# Design review: a minibinder for Invasion protein B

The target was Invasion protein B from Roseobacteraceae, possibly a single domain of it.

Target sequence: MNLKTVLASLSFVAFASQLTAQGVPSLADGSLAMGEAVAPQAEAQAPQTAGEDITSEIIGDWDLQCAASGPEPRPCRLYQLLKDPAGTPIAEVTLFDLAVPEGEAVAGASVIVPLETLLTSQLTVTVDGENARRYPFAFCNQMGCVARIGLSADDIAKYKGGKAAQLTIVPALAPTQVVNINMSLAGFTKAFGKASGEVAE

Starting binder sequence: SEKVERQKEIVREYPDLDATKLMINVFQRQFMAGDAYLSDEEIEELYEFFKQYHPDLDRDDFIAAAKFFFRR

Modelled complex:
Amino acid sequence: MNLKTVLASLSFVAFASQLTAQGVPSLADGSLAMGEAVAPQAEAQAPQTAGEDITSEIIGDWDLQCAASGPEPRPCRLYQLLKDPAGTPIAEVTLFDLAVPEGEAVAGASVIVPLETLLTSQLTVTVDGENARRYPFAFCNQMGCVARIGLSADDIAKYKGGKAAQLTIVPALAPTQVVNINMSLAGFTKAFGKASGEVAE
Amino acid sequence: SEKVERQKEIVREYPDLDATKLMINVFQRQFMAGDAYLSDEEIEELYEFFKQYHPDLDRDDFIAAAKFFFRR
Repeated sequence: MNLKTVLASLSFVAFASQLTAQGVPSLADGSLAMGEAVAPQAEAQAPQTAGEDITSEIIGDWDLQCAASGPEPRPCRLYQLLKDPAGTPIAEVTLFDLAVPEGEAVAGASVIVPLETLLTSQLTVTVDGENARRYPFAFCNQMGCVARIGLSADDIAKYKGGKAAQLTIVPALAPTQVVNINMSLAGFTKAFGKASGEVAE
Repeated sequence: SEKVERQKEIVREYPDLDATKLMINVFQRQFMAGDAYLSDEEIEELYEFFKQYHPDLDRDDFIAAAKFFFRR
């Protein structure tokens, strides 16, 4: 008579495999590749799968994350986990269109780098090898040291026209060296257009 | 809490701003300030304060937006 066994099991297993490979641990500890720490958004809503707390759409190398419910227009952000040439996570960027512009800034970004970063050297961002800009670090927490970046309309235009940005930091324990972190701008124009409510191409 | 009090001051700064923009602005500023978490009680307290300026503010919309910015 009855189908007594309704398989009410979770059927979105595919989302759990977003980060199967682990390198050396991410930001503060050079011993093992990641475990849990992480980008604030990848986690609980993580395999997020669309449908719990956020939606996630990969556009080029950017993860467009939007609230799965809430006000219209939905708040959104662009996320990228930055890796060294060996594929080990080393930094992350969260970028969003500012609901209320701040001075010349029409967008903001939060960049998290490793805890042992020399803060007085600041974060340098260079788009396609040109137009370097330097940003101070604002604070550190257990995830890393955070630079808060204000982006003008001209800065956003350079990101839209660029292929990559190089983020440069100085290790505190080796201050004569620099670490260059690649941030891809592949898909930035479309992802930012969607996040800001512009018409995407 | 002090996080909630900072957010209330931002709300007072923009009394005529559209409710959605105000809410997103407040949450963006707190995210940039490094506030990675608000408790359910803090979210509720903040919602009741926002309603003083925007009586039509949808509670579920507010909670969803807050959780988008402050989950870890």

All structures and binding outcomes described here were computed, not measured.

## 1. F68Y

The sequence containing F68Y was predicted to bind more loosely than the parent sequence. In helix 4 of the binder, F68 had packed against the target's I54, Q65, C66, A67, P75, C76 and R77. Tyrosine added hydrogen bonds to the backbone of target Q65 and R77, but lost the packing on Q65 and C76, while binder A65 left target P71. The hydroxyl probably cost more in fit and desolvation than its hydrogen bonds repaid.

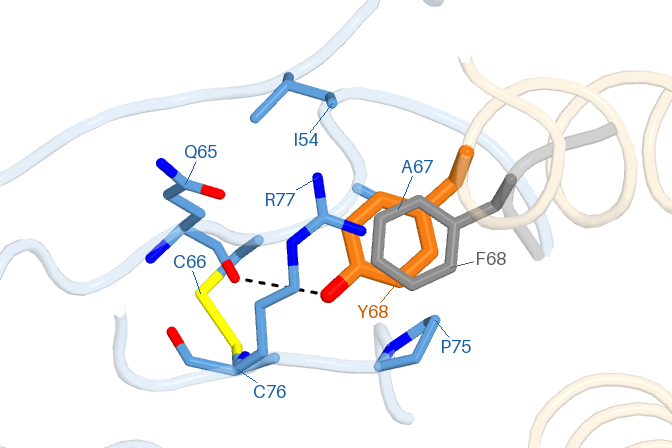
F68Y is shown with target I54, Q65, C76 and R77, with the old side chain gray, the new one orange and target residues blue. Only one of the repeated predictions is pictured each time, with dashes for its possible hydrogen bonds; a bond that most other predictions lack is treated as absent in the text.

## 2. Q28L, A65V, R71L and R72A

When Q28L, A65V, R71L and R72A were introduced, the predicted verdict was a large impairment. In helix 2, Q28 had hydrogen-bonded to the backbone of target D97 and A99. Leucine kept the packing on target F96 and L98 but had no amide to make those bonds. Binder V65 stayed on target P71, and at the binder's tail, where the arginines had only grazed the target, L71 reached target T49 and A72 made no lasting contact. The lost hydrogen bonds were a plausible cause, though Q28L was not tested alone.

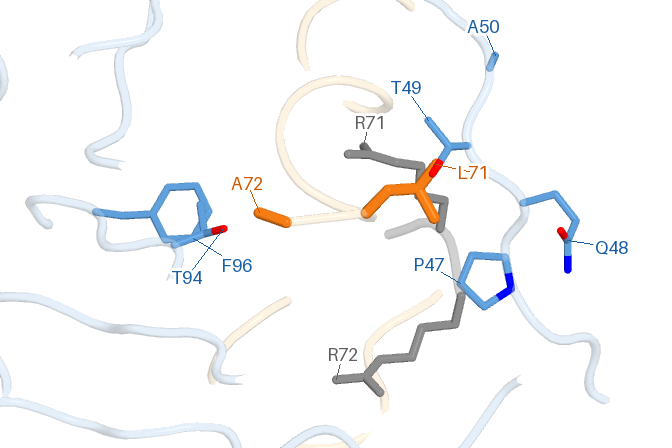
R71L and R72A are shown with target P47, Q48, T49 and A50, with the old binder overlaid on the new pose.

## 3. D61W, A64L, F68T and R72F

For binding to the target, the combination of D61W, A64L, F68T and R72F was predicted to be neutral. Threonine gave up all of F68's steady contacts, and binder L64 and F72 hardly reached the target. The pose shifted, however. Binder W61 kept aspartate's packing on target G70 and P71 and added packing and hydrogen bonds with S69, while binder T20 gained target E72 and P73. This wider hold on the target loop may have offset the missing phenyl ring.

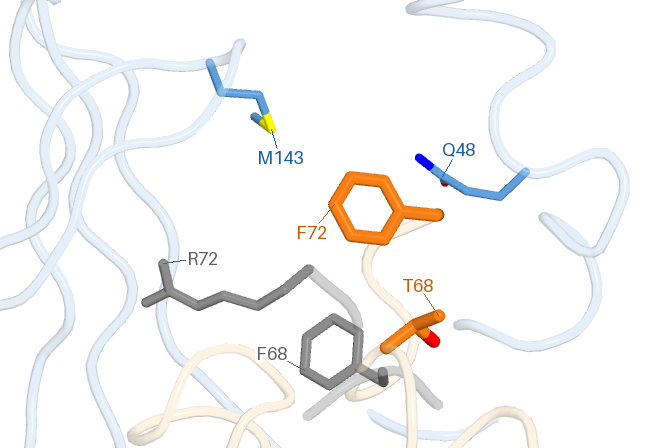
F68T and R72F are shown with target Q48 and M143, with the old binder overlaid on the new pose.

## 4. A19E, N25L, Q30R and A66V

The sequence containing A19E, N25L, Q30R and A66V was predicted to bind about as tightly as the parent sequence. Only binder position 25, in helix 2, steadily touched the target, and leucine packed on target V100 as asparagine had. Binder T20 gained target E72 and P73 while binder A65 lost P71, changes that may have cancelled out.

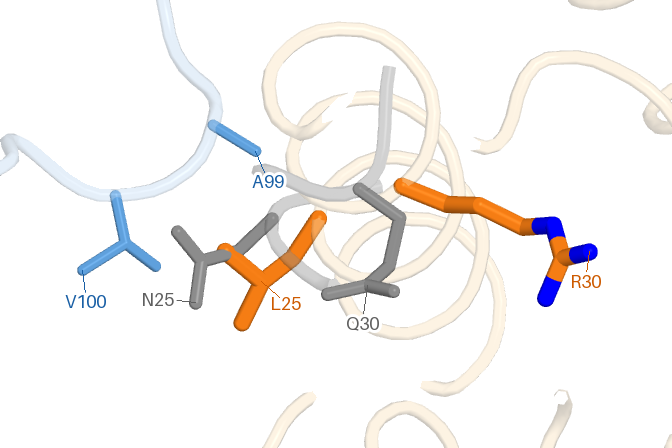
N25L and Q30R are shown with target A99 and V100.

## 5. A65V

With A65V introduced alone, predicted binding improved, and this became the parent sequence. Both alanine and valine packed from helix 4 onto target P71, but valine's extra methyl groups probably covered the nonpolar proline ring better. The pose adjusted, and binder M23 lost its own contact with P71. The result suggested that the other mutations had caused the loss in trial 2.

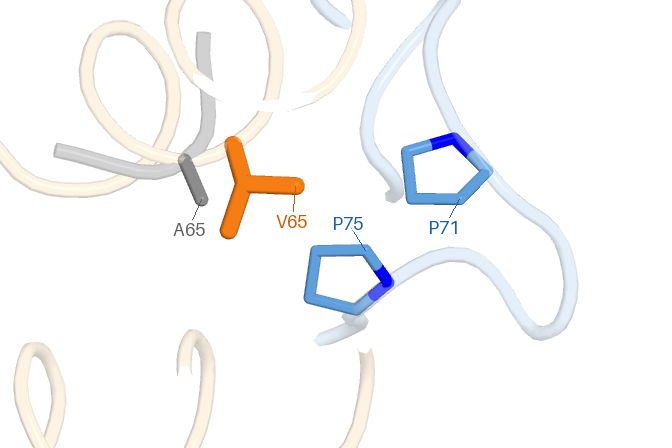
A65V is shown with target P71 and P75.

## 6. M32L

For predicted binding, M32L was neutral. From helix 2, methionine had packed on target F96, A109 and R148, with a backbone hydrogen bond to R148. In a shifted pose, the shorter leucine held only F96, suggesting that hydrophobic cover of this ring mattered more than the other contacts.

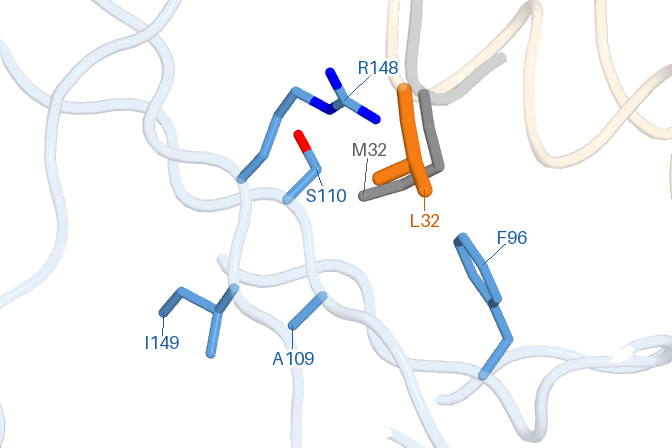
M32L is shown with target F96, A109 and R148.

## 7. K21L, F31W, F68Y and R71H

The sequence containing K21L, F31W, F68Y and R71H was predicted to bind more weakly. Binder position 21 remained marginal, and W31 packed on target T94 and F96 as phenylalanine had. Binder Y68 again lost the packing on target Q65, and H71 gave up arginine's packing on target Q48 and hydrogen bond to T49. As the pose moved, binder Q28 also left target L98. The result agreed with trial 1, but could not be assigned to tyrosine alone.

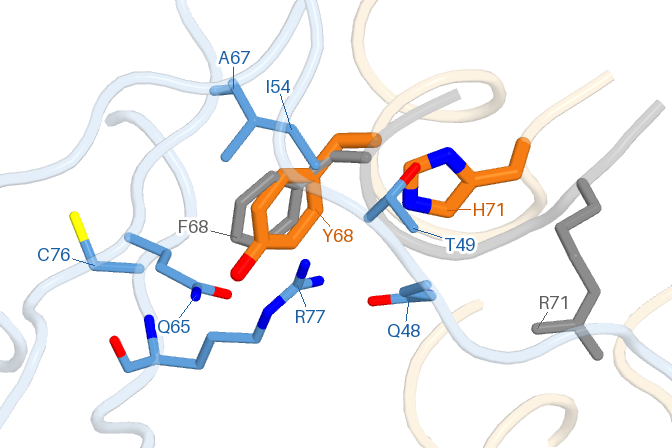
F68Y and R71H are shown with target Q48, T49, I54, Q65 and R77.

## 8. K67R

Introducing K67R left predicted binding essentially unchanged. The lysine in helix 4 had formed a salt bridge with target D53, which arginine only brushed after the pose shifted. The ion pair probably contributed little, as is common when charges are exposed to water.

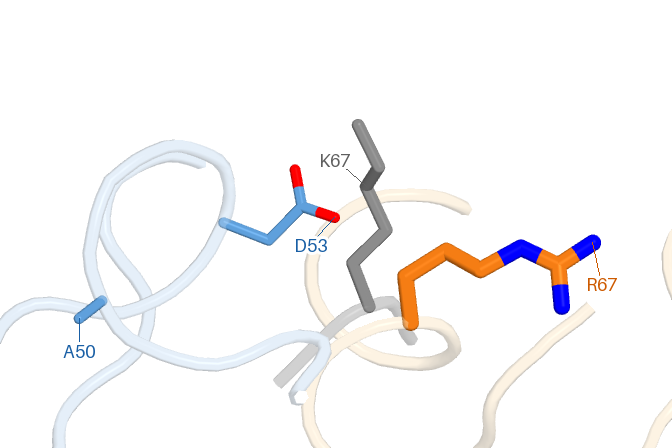
K67R is shown with target A50 and D53.

## 9. K3Y

For binding to the target, K3Y was predicted to be detrimental. Neither side chain at this helix 1 position made steady target contact. The pose changed and even added interactions, including a salt bridge from binder R29 to target E102, so the contacts did not explain the loss.

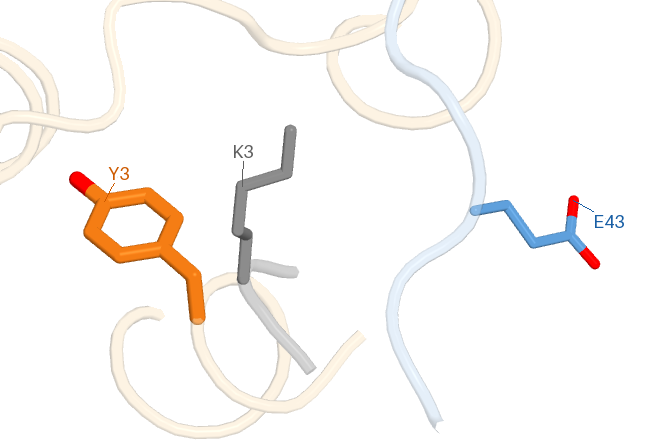
K3Y is shown with target E43.

## 10. Y14F, A33S, V65I and F68Q

The sequence containing Y14F, A33S, V65I and F68Q was predicted to bind far more loosely. Binder F14 stayed on target V100, position 33 remained peripheral, and I65 reached target P75 as well as P71. Binder Q68 hydrogen-bonded to the backbone of target Q65 but lost the ring's packing on Q65, A67, C76 and R77. Placing a polar amide at this site, with little gained elsewhere, was the likeliest cause, although no mutation here was isolated.

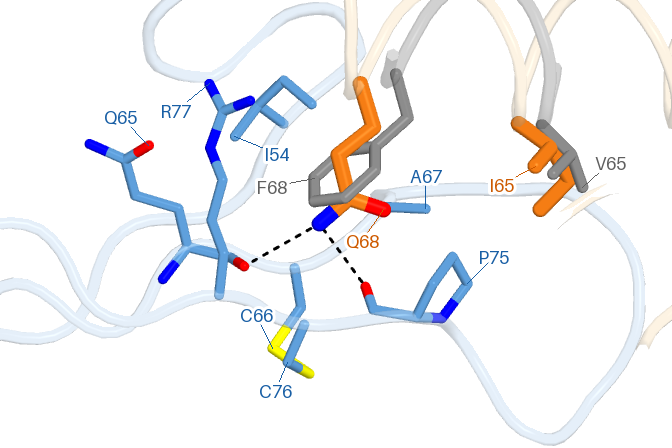
F68Q and V65I are shown with target I54, Q65, A67, P75, C76 and R77.

## 11. F68E

When F68E was introduced, the predicted verdict was a severe impairment, and the binder could not be placed reliably on the target. Glutamate removed the ring's broad packing and would have set a negative charge against target I54, A67 and P75, close to the acidic D53. Burying a carboxylate there was probably too costly.

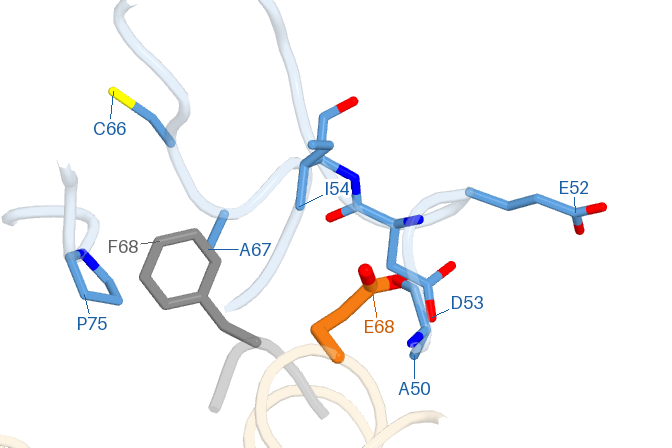
F68E is shown with target D53, I54, A67 and P75, with the variant overlaid on the earlier design's pose.

## 12. R71E

For predicted binding, R71E was neutral. In a shifted pose, the binder's tail traded arginine's contacts with target Q48 and T49 for packing on A50 and G51 and a hydrogen bond between its backbone and that of A50. Tolerance of a charge reversal suggested an adaptable edge of the interface.

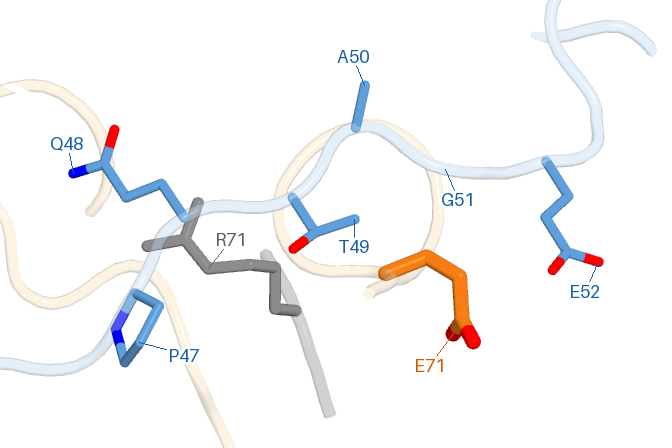
R71E is shown with target Q48, T49, A50 and G51.

## 13. N25H, Q30A, M32L and Y47F

The sequence containing N25H, Q30A, M32L and Y47F was predicted to bind more tightly and became the parent sequence. Binder H25 packed on target V100 as asparagine had. Binder L32 lost target A109 but, unlike in trial 6, kept R148 along with F96. Binder positions 30 and 47 had no steady target contact before or after. The pose shifted, perhaps through changes in the binder's helices, but the contacts singled out no cause, and M32L alone had been neutral.

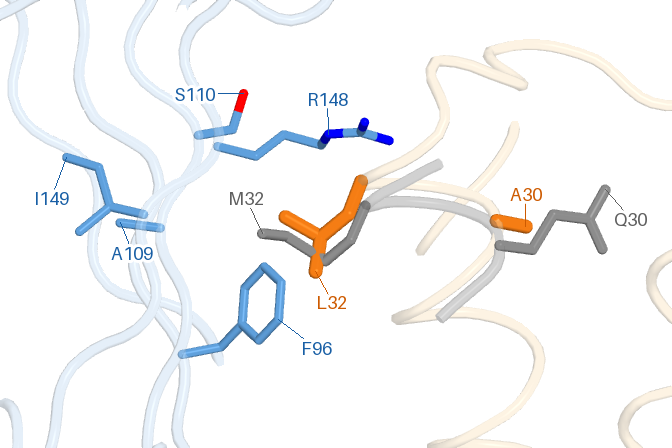
M32L and Q30A are shown with target F96, A109 and R148.

## 14. A66V

Introducing A66V improved predicted binding, and the mutation was carried into the parent sequence. Neither alanine nor valine made lasting target contact, but the pose moved and the neighbouring binder K67 packed on target D53. Valine may have acted indirectly by reseating helix 4. It had brought no net gain in trial 4, so its value may have depended on the accompanying mutations.

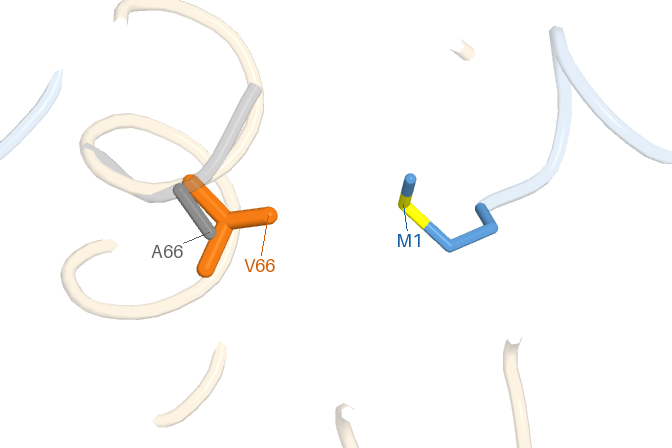
A66V is shown with target M1, with the old binder overlaid on the new pose.

## 15. Y14W

For binding to the target, Y14W was predicted to be neutral. From its binder loop, tryptophan packed on target V100 just as tyrosine had. The larger ring found no new partner, and the parent sequence was kept.

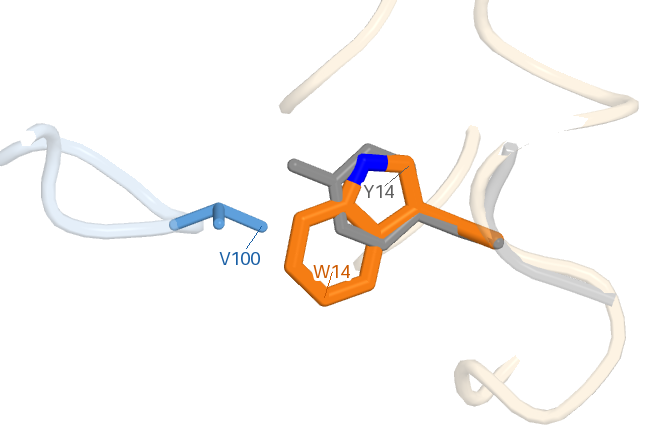
Y14W is shown with target V100, with the old binder overlaid on the new pose.

## The final design

The best design came from trial 14 and carried N25H, Q30A, M32L, Y47F, A65V and A66V. It was predicted to bind far better than the starting binder, with a confidently modelled interface.

Final binder sequence: SEKVERQKEIVREYPDLDATKLMIHVFQRAFLAGDAYLSDEEIEELFEFFKQYHPDLDRDDFIAVVKFFFRR

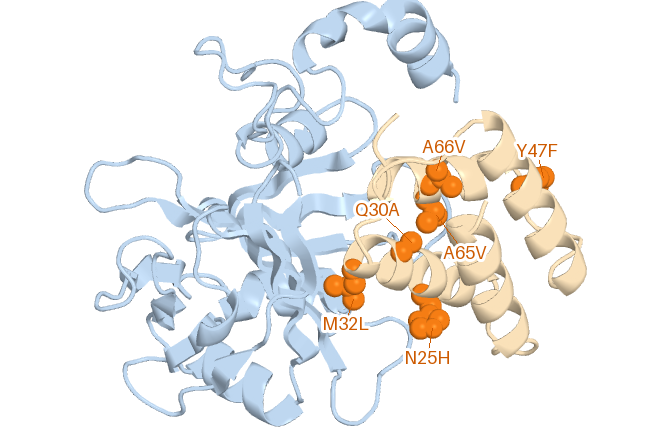
The final complex is shown with the target pale blue, the binder pale orange and the side chains that differ from the start as orange spheres.

## What the predictions favored

Binder helices 2 and 4 carried the interface. In helix 4, the predictions favored phenylalanine at 68, against the target surface around I54, A67, P75 and R77, and valine at 65, on target P71. Valine at 66 helped without touching the target. In helix 2, they favored keeping Q28 for its hydrogen bonds to the backbone of target D97 and A99, with F31 and either leucine or methionine at 32 covering target F96. Binder I24 on target P75 and A99, and binder F69 on P75, supplied further nonpolar packing but were never varied. Binder positions 14 and 25, on target V100, and the peripheral 67 and 71 tolerated substitution.

The clearest things to avoid were glutamate and, less severely, tyrosine at binder position 68. Glutamine there and leucine at 28 were suspect, though tested only in combinations, and threonine at 68 was tolerated only in a design with new contacts elsewhere. K3Y was also disfavored, a reminder that positions away from the interface could still affect predicted binding.